# Redesigning a four-helix minibinder against the chaperone DmsD

The target is DmsD from Slackia, a Tat proofreading chaperone; the sequence shown may be one domain of it. The binder is a minibinder of 89 residues, built from four helices. All structures and binding effects described here are computed, not measured, and they may be wrong.

Target sequence: MNEQPYFVEDETQSSAMLQNDEFIEAFAACADILGSCFLFHPVKEQAAQVFSVLAGMDIALDWPFGEERDRREAALLMREGQDEFPEKVSEEFTRLLRGPGIKPAPAWGSVYMDRDKVMYGRTWHMLRDWMREHGVTSLYEANDPEDQFGRLLMLCAQVARNRPDLLCELLGDHVLCWSGRFLTQFHEACETNTYRGLALLCRTTLRDVQGLLAVEPAVRRMYR

Starting binder sequence: MDFFLEIFSERRSFADFDPDDPEGQEKYRKFRELLDENKDKGANIRNMSPEEARRLFEEAREDISDFTEEERFVFMFELLKFFTANIFR

This is the structural model for those sequences.
């Protein structure tokens, strides 16, 4: 298996986007919204308001990233799922993201990228070392390891705002290298339309951002 | 308001208000006033139910129904950014 680091395919395009305040603000807001849905309980924590925001907006028209077809599909799923909140969404959060039991699509990077397929693996240590090396600390308190998908997205928002020079490396080496596999498995495991829509919206958002930043993600061996 | 959204996609085209055109100045003033009013309505979004948030966004879209599609996108996205900040404050 030939693992490879990330690279930026077009440095001029990437630099222009990272200096564009509108891109930074849009990405950071979207990453916080999506990240919180994967990290926080949808009723008992701050994600309740985020699900309210998503329910109140017209995602197909108002969401800034992703192809129109993908945004329309996500919007339809969210609308079809409007009666799932709060009870079914809460049950699915526990089933998919938190609580006891085997998760059908575990939301931690090391479960995908490390031979032992466990939390706190080698790639989790790589992320922690990267954060220490660059003086990056998470602003949001959480019990989950730093490579938990929601936590990672919120870290991306933080980095976009405060250290945009590090965003491509964070996305390329630590997020995009496994997020596609995760989101595909997560989407397949969903039993609510709310979470199906969320997974599709997240996938189309990250795909668009990858293209806008011209980031080619690291090639890593997947064990899931 | 000078948002430039061309680099995202064609649907995110930037709509310029011309400060030297009296009609453009009035439209920009109306845009800012409506935006501030809707931000105020939703300043407490952290405590809103999903139905209340939905109604807030529906009323905002009606307030700006006479704006271009690009101007409406910019308006609604400014609200999204503001409300997101208030949730995670």
């Amino acid at each position: 298996m030939n693992e490879q680091p990330y690279f930026v395919e077009d440095e001029t395009q990437s630099s222009a986007m990272l200096q564009n305040d509108e891109f930074i603000e849009a990405f950071a807001a979207c990453a916080d919204i999506l990240g919180s849905c994967f990290l926080f309980h949808p009723v008992k924590e701050q994600a309740a308001q985020v699900f309210s925001v998503l329910a109140g907006m017209d995602i197909a028209l108002d969401w800034p990233f992703g192809e129109e077809r993908d945004r329309r599909e996500a919007a339809l799923l969210m609308r079809e799922g409007q009666d799932e909140f709060p009870e079914k969404v809460s049950e699915e959060f526990t089933r998919l993201l938190r609580g006891p039991g085997i998760k059908p699509a575990p939301a931690w990077g090391s479960v995908y990228m490390d031979r032992d397929k466990v939390m706190y693996g080698r790639t989790w240590h790589m992320l922690r070392d990267w954060m220490r090396e660059h003086g990056v600390t998470s602003l949001y308190e959480a019990n989950d390891p730093e490579d938990q998908f929601g936590r990672l997205l919120m870290l991306c928002a933080q980095v976009a705002r405060n250290r945009p020079d590090l965003l491509c490396e964070l996305l390329g080496d630590h997020v995009l290298c496994w997020s596609g596999r995760f989101l595909t498995q997560f989407h397949e495991a969903c039993e609510t339309n709310t979470y199906r829509g969320l997974a599709l919206l997240c996938r189309t958002t990250l795909r668009d951002v990858q293209g806008l930043l011209a980031v080619e993600p690291a090639v890593r061996r997947m064990y899931r | 308001m000078d948002f430039f959204l061309e680099i995202f996609s064609e649907r995110r085209s930037f709509a310029d208000f011309d400060p030297d055109d009296p009609e453009g100045q009035e439209k920009y003033r109306k845009f800012r006033e409506l935006l501030d009013e809707n931000k105020d309505k939703g300043a407490n979004i952290r405590n809103m139910s999903p139905e209340e948030a939905r109604r807030l966004f529906e009323e905002a879209r009606e307030d700006i129904s006479d704006f271009t599609e690009e101007e409406r996108f910019v308006f609604m996205f400014e609200l999204l950014k503001f409300f997101t900040a208030n949730i995670f404050r």

## The site and the starting interface

The target surface is mostly helical and mixes two characters. Its greasy part includes Ala26, Ala29, Ile33, Val50, Phe51, Val53 and Met154, with Met57, Pro64, Phe65 and Phe85 contributed by loops. Around this sit acidic residues: Glu22, Glu25, Asp32, Asp62 and Asp208.

In the starting model, the binder's helix 1 places Phe8 against target Met17, Glu22, Phe23 and Phe65. Helix 2 brings Arg46 to target Gln49. Helix 3 lays Pro50, Ala53, Arg54 and Phe57 along the stretch from Ser52 to Met57 and the nearby Phe85, while Arg61 forms a salt bridge with Asp62. Helix 4 supplies the longest row of contacts, from Phe73 near Pro64 to Phe88, which sits among Asp32, Ser36, Gln46, Val50 and Met154.

Each variant below is compared with the current lead, which at first is the starting design.

## p.Asn47Leu

Position 47 is on helix 2 of the binder, where Asn47 only grazes target Gln49. The mutation swaps a polar side chain for a greasy one.

The likely effect of p.Asn47Leu is that predicted binding gets neither stronger nor weaker, so Asn47 stays. Leu47 has no lasting contact with the target, and Phe8 loses its contact with Phe65. A residue this far out on the edge probably has little to offer, whether polar or apolar.

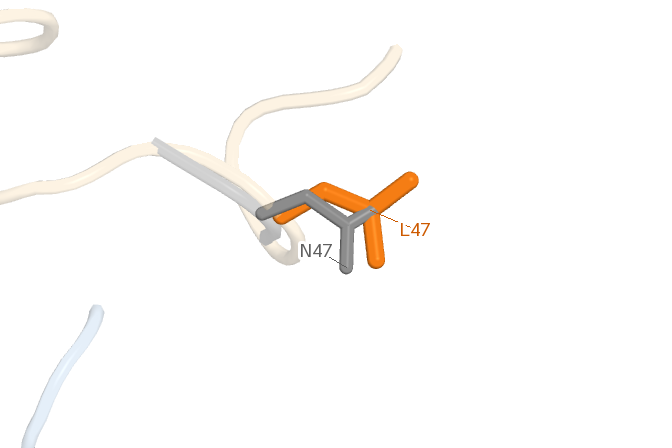
Close-up of p.Asn47Leu, with the old side chain in gray and the new one in orange; no target residue, which would be blue, is near enough to be drawn. The close-ups each come from a single predicted structure, whose polar contacts are dashed; only those that persist from model to model count as bonds in the text.

## p.Phe4Asn with p.Ala53Met

Two mutations come together here. Phe4, on helix 1, has no lasting target contact in the current lead. Ala53, on helix 3, sits against target Ser52.

What this double variant does to predicted binding, relative to the current lead, is essentially nothing, and neither change is kept. Asn4 also finds no partner. Met53 keeps Ser52 and adds Val53 of the target, but binder Arg54 lets go of Gly56. The extra greasy contact may simply be offset by that loss.

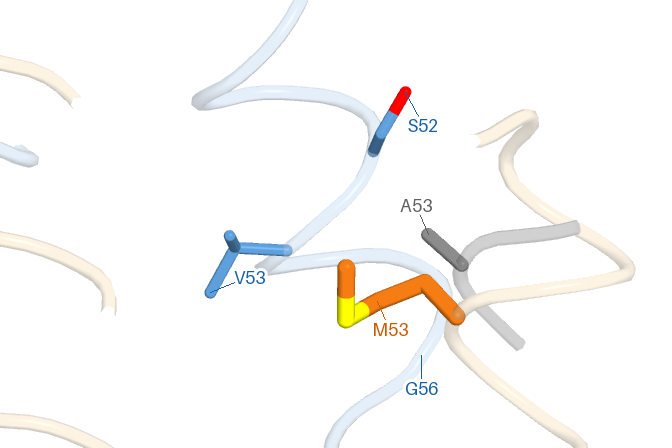
Close-up of p.Ala53Met, with target residues Ser52, Val53 and Gly56.

## p.Arg54Ala

Arg54 lies on helix 3 with its side chain against target Gly56. Alanine removes both the length and the charge.

Of the two, the current lead and the p.Arg54Ala variant, the better predicted binder of the target is neither, and Arg54 remains. Ala54 makes only light contact with Ser52 and Gly56. Elsewhere, the backbones of Met48 and Pro50 gain hydrogen bonds to target Gln49 and Ser52, and Arg72 gains a salt bridge with Asp58, while Phe77 loses Pro64. Arg54 has no acidic partner in the lead, which may be why its charge is not missed.

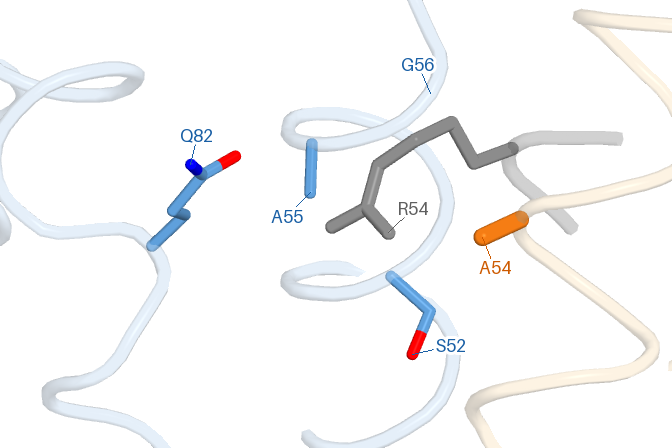
Close-up of p.Arg54Ala, with target residues Ser52, Ala55, Gly56 and Gln82.

## p.Phe3Met with p.Arg61Ile

Phe3, near the start of the binder, has no lasting target contact. Arg61, on helix 3, forms the salt bridge with target Asp62.

As long as both mutations are included, the binder is expected to track the current lead closely; the lead is unchanged. Met3 still touches nothing lasting. Ile61 gives up the salt bridge and rests on target Met57 instead. One plausible reading is that a greasy contact stands in for the lost charge pair, though several neighboring contacts shift as well.

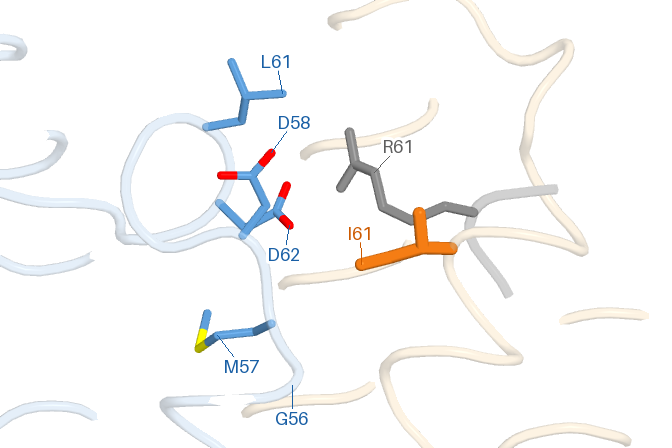
Close-up of p.Arg61Ile, with target residues Gly56, Met57, Asp58, Leu61 and Asp62.

## p.Ile45Ser

Ile45 is on helix 2 and lightly touches target Gln49 and Val53. Serine is smaller and polar.

The likely effect of p.Ile45Ser is that predicted binding gets neither stronger nor weaker, so Ile45 is retained. Ser45 keeps only the light touch on Gln49. Around it, Phe77 gains Cys30 and Lys81 gains Ala29, while Arg46 loses its backbone hydrogen bond to Gln49. The original contact was slight, so losing part of it probably costs little.

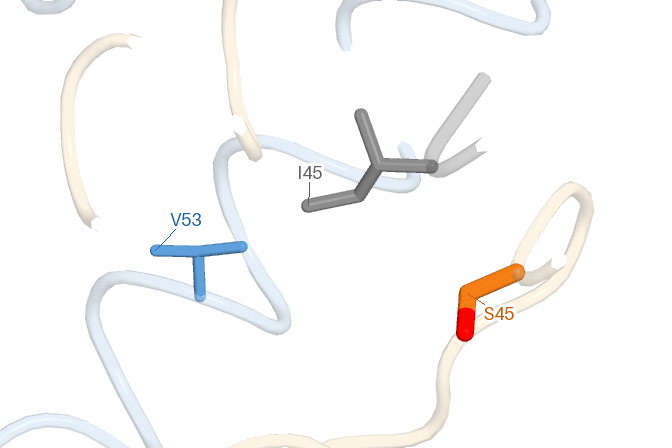
Close-up of p.Ile45Ser, with target residue Val53.

## p.Ile7Tyr with p.Arg12Gln

Both positions are on helix 1. Ile7 brushes target Asn20, and Arg12 has no lasting target contact.

What this pair does to predicted binding, relative to the current lead, is essentially nothing, and the lead carries on without it. Neither Tyr7 nor Gln12 settles against the target. Met1 picks up Gly211 and Phe4 picks up Phe65, with no visible benefit. Since neither new side chain engages the surface, a flat result is unsurprising.

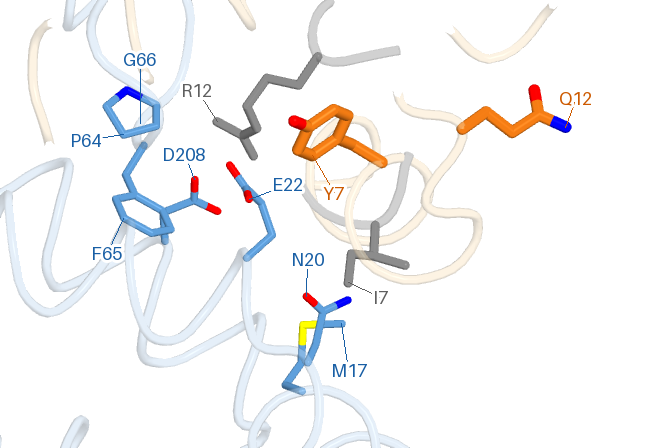
Close-up of p.Ile7Tyr and p.Arg12Gln, with target residues including Met17, Asn20, Glu22, Pro64 and Phe65.

## p.Pro50Tyr

Pro50 is at the start of helix 3, where it touches target Phe85. Tyrosine is larger, aromatic and carries a hydroxyl.

Of the two, the current lead and the p.Pro50Tyr variant, the better predicted binder of the target is the variant. It becomes the new lead. Tyr50 keeps Phe85 and adds Phe51 and Ser52. Met48 gains a backbone hydrogen bond to Gln49 and Arg72 a salt bridge with Asp58, although Arg61 loses Asp62. The likely reason is that a broad aromatic ring covers more of this partly aromatic patch than proline can.

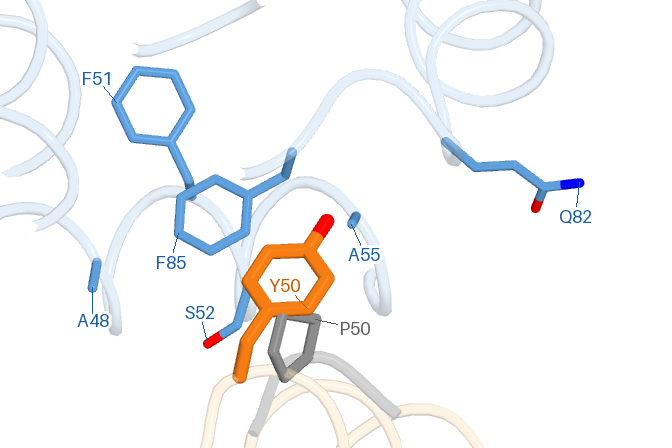
Close-up of p.Pro50Tyr, with target residues including Phe51, Ser52, Ala55 and Phe85.

## p.Phe73Arg with p.Lys81Val

Both residues are on helix 4. In the current lead Phe73 sits on target Pro64, and Lys81 both lies against Glu25 and forms a salt bridge with it.

As long as these two mutations are included, the binder is predicted to outbind the previous lead, and both are carried forward. The contacts do not explain why. Arg73 only grazes Leu61, Val81 stays against Glu25 without the salt bridge, and Arg72 loses its salt bridges with Asp58 and Asp62. Because the two changes arrive together, the gain cannot be assigned to either one.

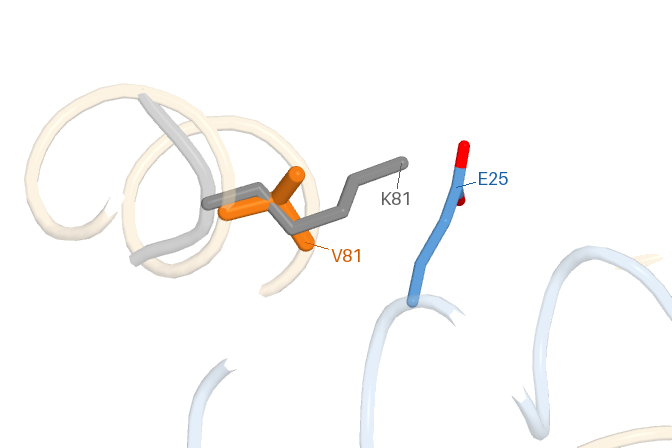
Close-up of p.Lys81Val, with target residue Glu25.

## p.Phe88Glu

Phe88, near the end of helix 4, is surrounded by target Asp32, Ser36, Gln46, Val50 and Met154. Glutamate replaces the ring with a negative charge.

The likely effect of p.Phe88Glu is that predicted binding gets much weaker, and Phe88 stays. Glu88 leaves most of those neighbors, makes a hydrogen bond to Tyr140, and ends up near the like-charged Asp32. Losing the greasy ring and adding a charge beside an acid probably both count against it, and one new hydrogen bond does not appear to compensate.

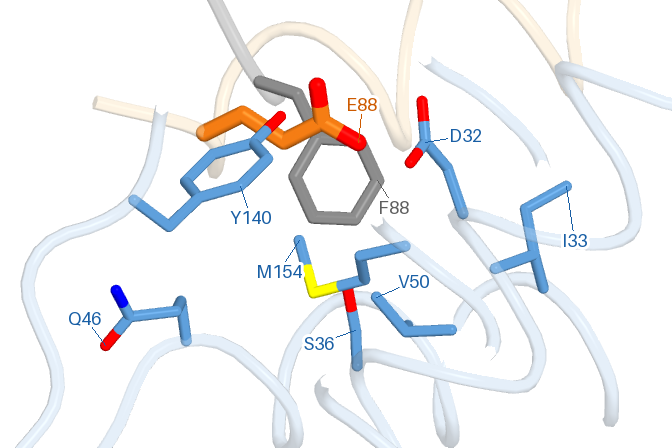
Close-up of p.Phe88Glu, with target residues including Asp32, Gln46, Val50, Tyr140 and Met154.

## p.Tyr50Met with p.Arg73Ala

Tyr50 now covers target Phe51, Ser52 and Phe85, and Arg73 grazes Leu61. Methionine is greasy but not aromatic; alanine strips position 73 back to a stub.

What this pair does to binding, relative to the current lead, is reduce it, according to the prediction. Tyr50 and Arg73 are kept. Met50 holds Ser52 and Phe85 but loses Phe51, and Ala73 touches nothing lasting. The loss of aromatic surface at position 50 may contribute, but the paired change at 73 leaves that open.

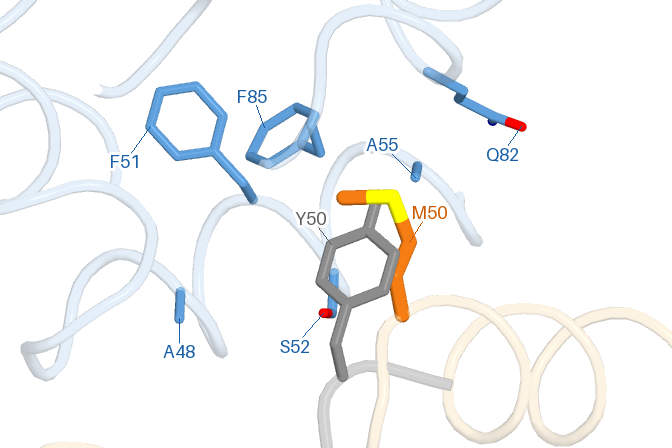
Close-up of p.Tyr50Met, with target residues including Phe51, Ser52, Ala55 and Phe85.

## p.Phe4Thr with p.Tyr50Met

Phe4 in the current lead is well buried against target Glu22, Phe23, Ala26 and Phe65. Tyr50 is again exchanged for methionine, giving up its place on Phe51, Ser52 and Phe85.

Of the two, the current lead and this double variant, the better predicted binder of the target is the current lead, which therefore stands. Thr4 trades its greasy neighbors for a hydrogen bond to Asp208 and a contact with Leu212. Met50 this time keeps all three of its neighbors and adds Ala55. The smaller, more polar Thr4 may fill the greasy site less well, but the two effects cannot be separated.

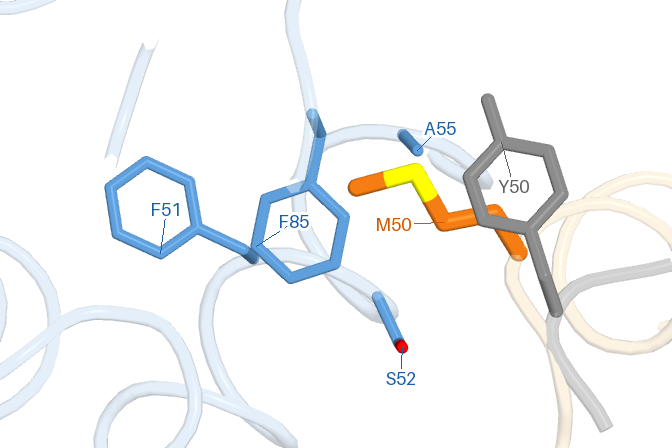
Close-up of p.Tyr50Met, the old binder laid onto the new pose, with target residues Phe51, Ser52, Ala55 and Phe85.

## p.Phe8Leu

Phe8 is on helix 1 and, in the current lead, only skims target Glu22. Leucine is still greasy but smaller and not aromatic.

As long as p.Phe8Leu is included, the binder is predicted to outbind the previous lead, so Leu8 is carried forward. Leu8 sits more firmly against Glu22, and Phe4 gains Pro64. A plausible reason is that the smaller side chain lets helix 1 settle better here.

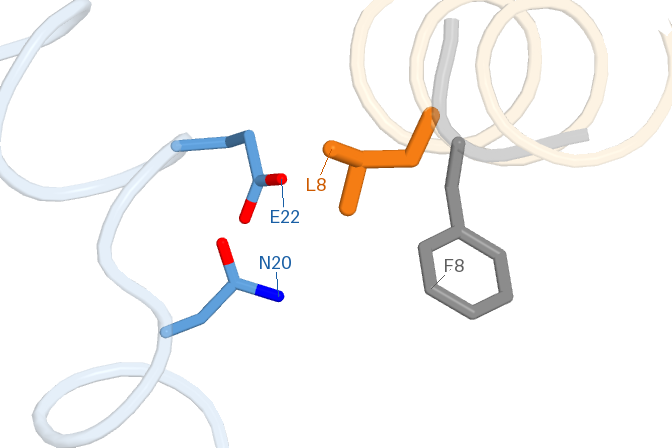
Close-up of p.Phe8Leu, the old binder laid onto the new pose, with target residues Asn20 and Glu22.

## p.Arg46Glu

Arg46, on helix 2, lightly touches target Gln46 and Gln49. Glutamate reverses its charge.

The likely effect of p.Arg46Glu is that predicted binding gets much weaker, and Arg46 is retained. Residue 46 now makes a backbone hydrogen bond to Gln49, yet Arg11 loses its salt bridge with Glu22, Leu80 loses Pro64 and Ile87 loses Gln46. A negative charge may be unwelcome against a target with this many acidic residues, though the local contacts alone do not account for so large a drop.

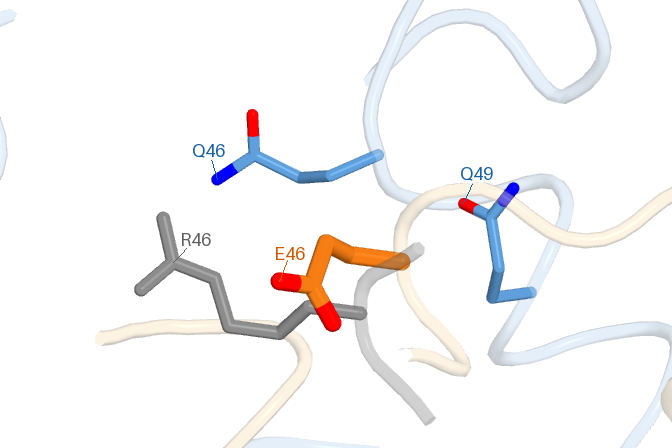
Close-up of p.Arg46Glu, with target residues Gln46 and Gln49.

## p.Arg46Lys

The same residue, with the same light touches on Gln46 and Gln49, is now exchanged for lysine, which keeps the positive charge.

What the p.Arg46Lys variant does to predicted binding, relative to the current lead, is essentially nothing, and the lead keeps its arginine. Lys46 also makes a backbone hydrogen bond to Gln49, just as Glu46 does. That shared bond therefore cannot explain the difference between them; the sign of the charge is the likelier cause.

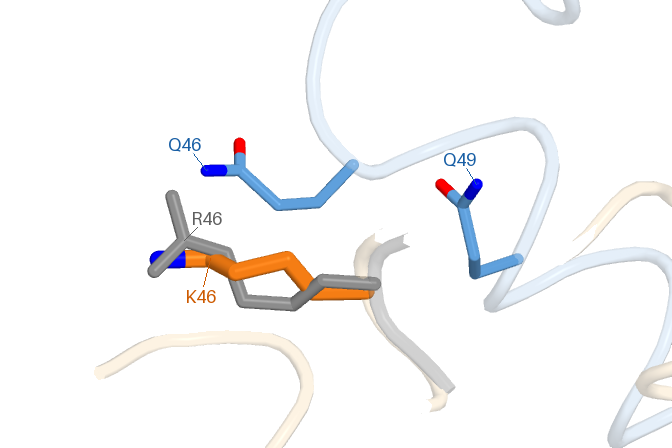
Close-up of p.Arg46Lys, with target residues Gln46 and Gln49.

## p.Ile45Val

Ile45 still rests lightly on target Gln49 and Val53. Valine is a slightly shorter greasy side chain.

Of the two, the current lead and the p.Ile45Val variant, the better predicted binder of the target is neither, and Ile45 stays. Val45 keeps the light touch on Gln49 and loses Val53. As with serine, the contact at stake is probably too small to matter.

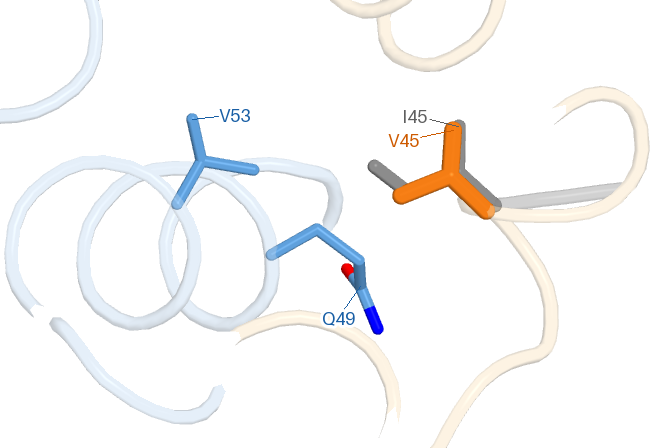
Close-up of p.Ile45Val, with target residues Gln49 and Val53.

## p.Tyr50His

Tyr50 still covers target Phe51, Ser52 and Phe85. Histidine is a smaller, more polar aromatic ring.

As long as p.Tyr50His is included, the binder is expected to track the current lead closely, so Tyr50 is not replaced. His50 loses Phe51 but keeps Ser52 and Phe85, and forms a hydrogen bond to Ser52. Retaining an aromatic ring, with that added bond, may offset the smaller size.

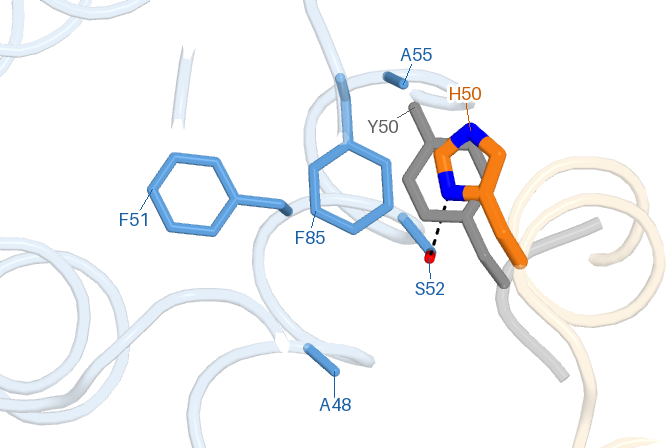
Close-up of p.Tyr50His, with target residues including Phe51, Ser52, Ala55 and Phe85.

## p.Thr84Leu

Thr84 is in the middle of helix 4, against target Ala29 and Ile33. Leucine is bulkier and wholly greasy.

The likely effect of p.Thr84Leu is that predicted binding gets much weaker, and Thr84 stays. Leu84 touches the same two residues, while Leu80 loses Pro64. Since the direct contacts look alike, the added bulk may be what this close-packed spot cannot absorb.

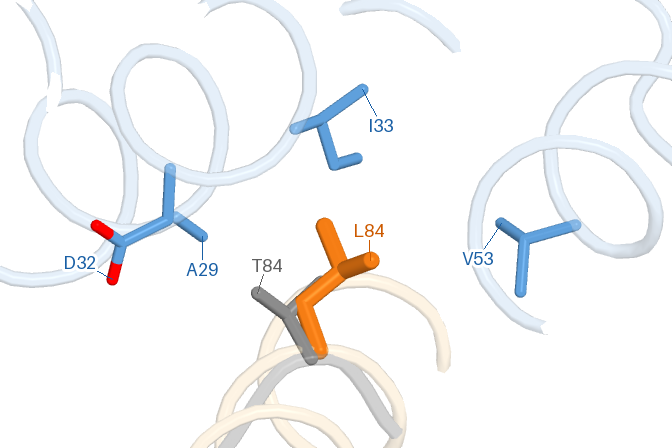
Close-up of p.Thr84Leu, with target residues Ala29, Asp32, Ile33 and Val53.

## The final design

The best design overall is the lead that carries p.Phe8Leu, p.Pro50Tyr, p.Phe73Arg and p.Lys81Val. It is predicted to bind far better than the starting design.

Final binder sequence: MDFFLEILSERRSFADFDPDDPEGQEKYRKFRELLDENKDKGANIRNMSYEEARRLFEEAREDISDFTEEERRVFMFELLVFFTANIFR

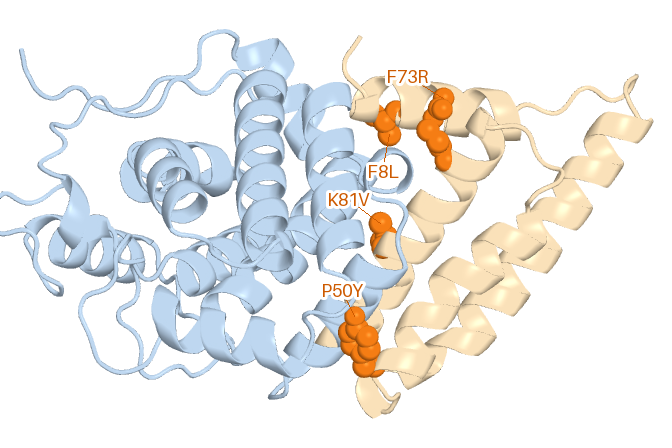
The whole final complex, with the target in pale blue, the binder in pale orange, and the side chains that differ from the start as orange spheres.

## What this target wants from a binder

The predictions favor a binder that covers the target's greasy helical surface and keeps negative charge away from its acidic residues.

Position 88 carries much of the interface. It favors a large greasy ring among Val50, Met154 and Asp32, and glutamate there is the clearest thing to avoid. Position 84 faces Ala29 and Ile33 and favors something as compact as threonine; leucine is predicted to be costly even though it is greasy.

Position 50 favors an aromatic side chain near Ser52 and Phe85. Tyrosine is predicted to beat proline, and histidine to match tyrosine. Methionine appears only in weaker variants, each with a second mutation, so the case against it is suggestive.

On helix 1, position 8 favors leucine over phenylalanine beside Glu22. Phe4 is well packed in the final model against Phe23, Ala26, Pro64 and Phe65, but its value is not isolated, because its replacements were always paired with others.

Position 46 favors a positive charge: arginine and lysine are predicted to be equivalent, and glutamate much worse. Arginine at 73 and valine at 81 help as a pair, for reasons the contacts do not reveal.

Other positions look forgiving. Position 45 accepts serine or valine, and position 54 accepts alanine, with little predicted change. Even the salt bridge from Arg61 to Asp62 appears replaceable, at least in the variant that also changes Phe3. For this target, the predictions reward fit and the right charge at a few central positions more than extra contacts at the edge.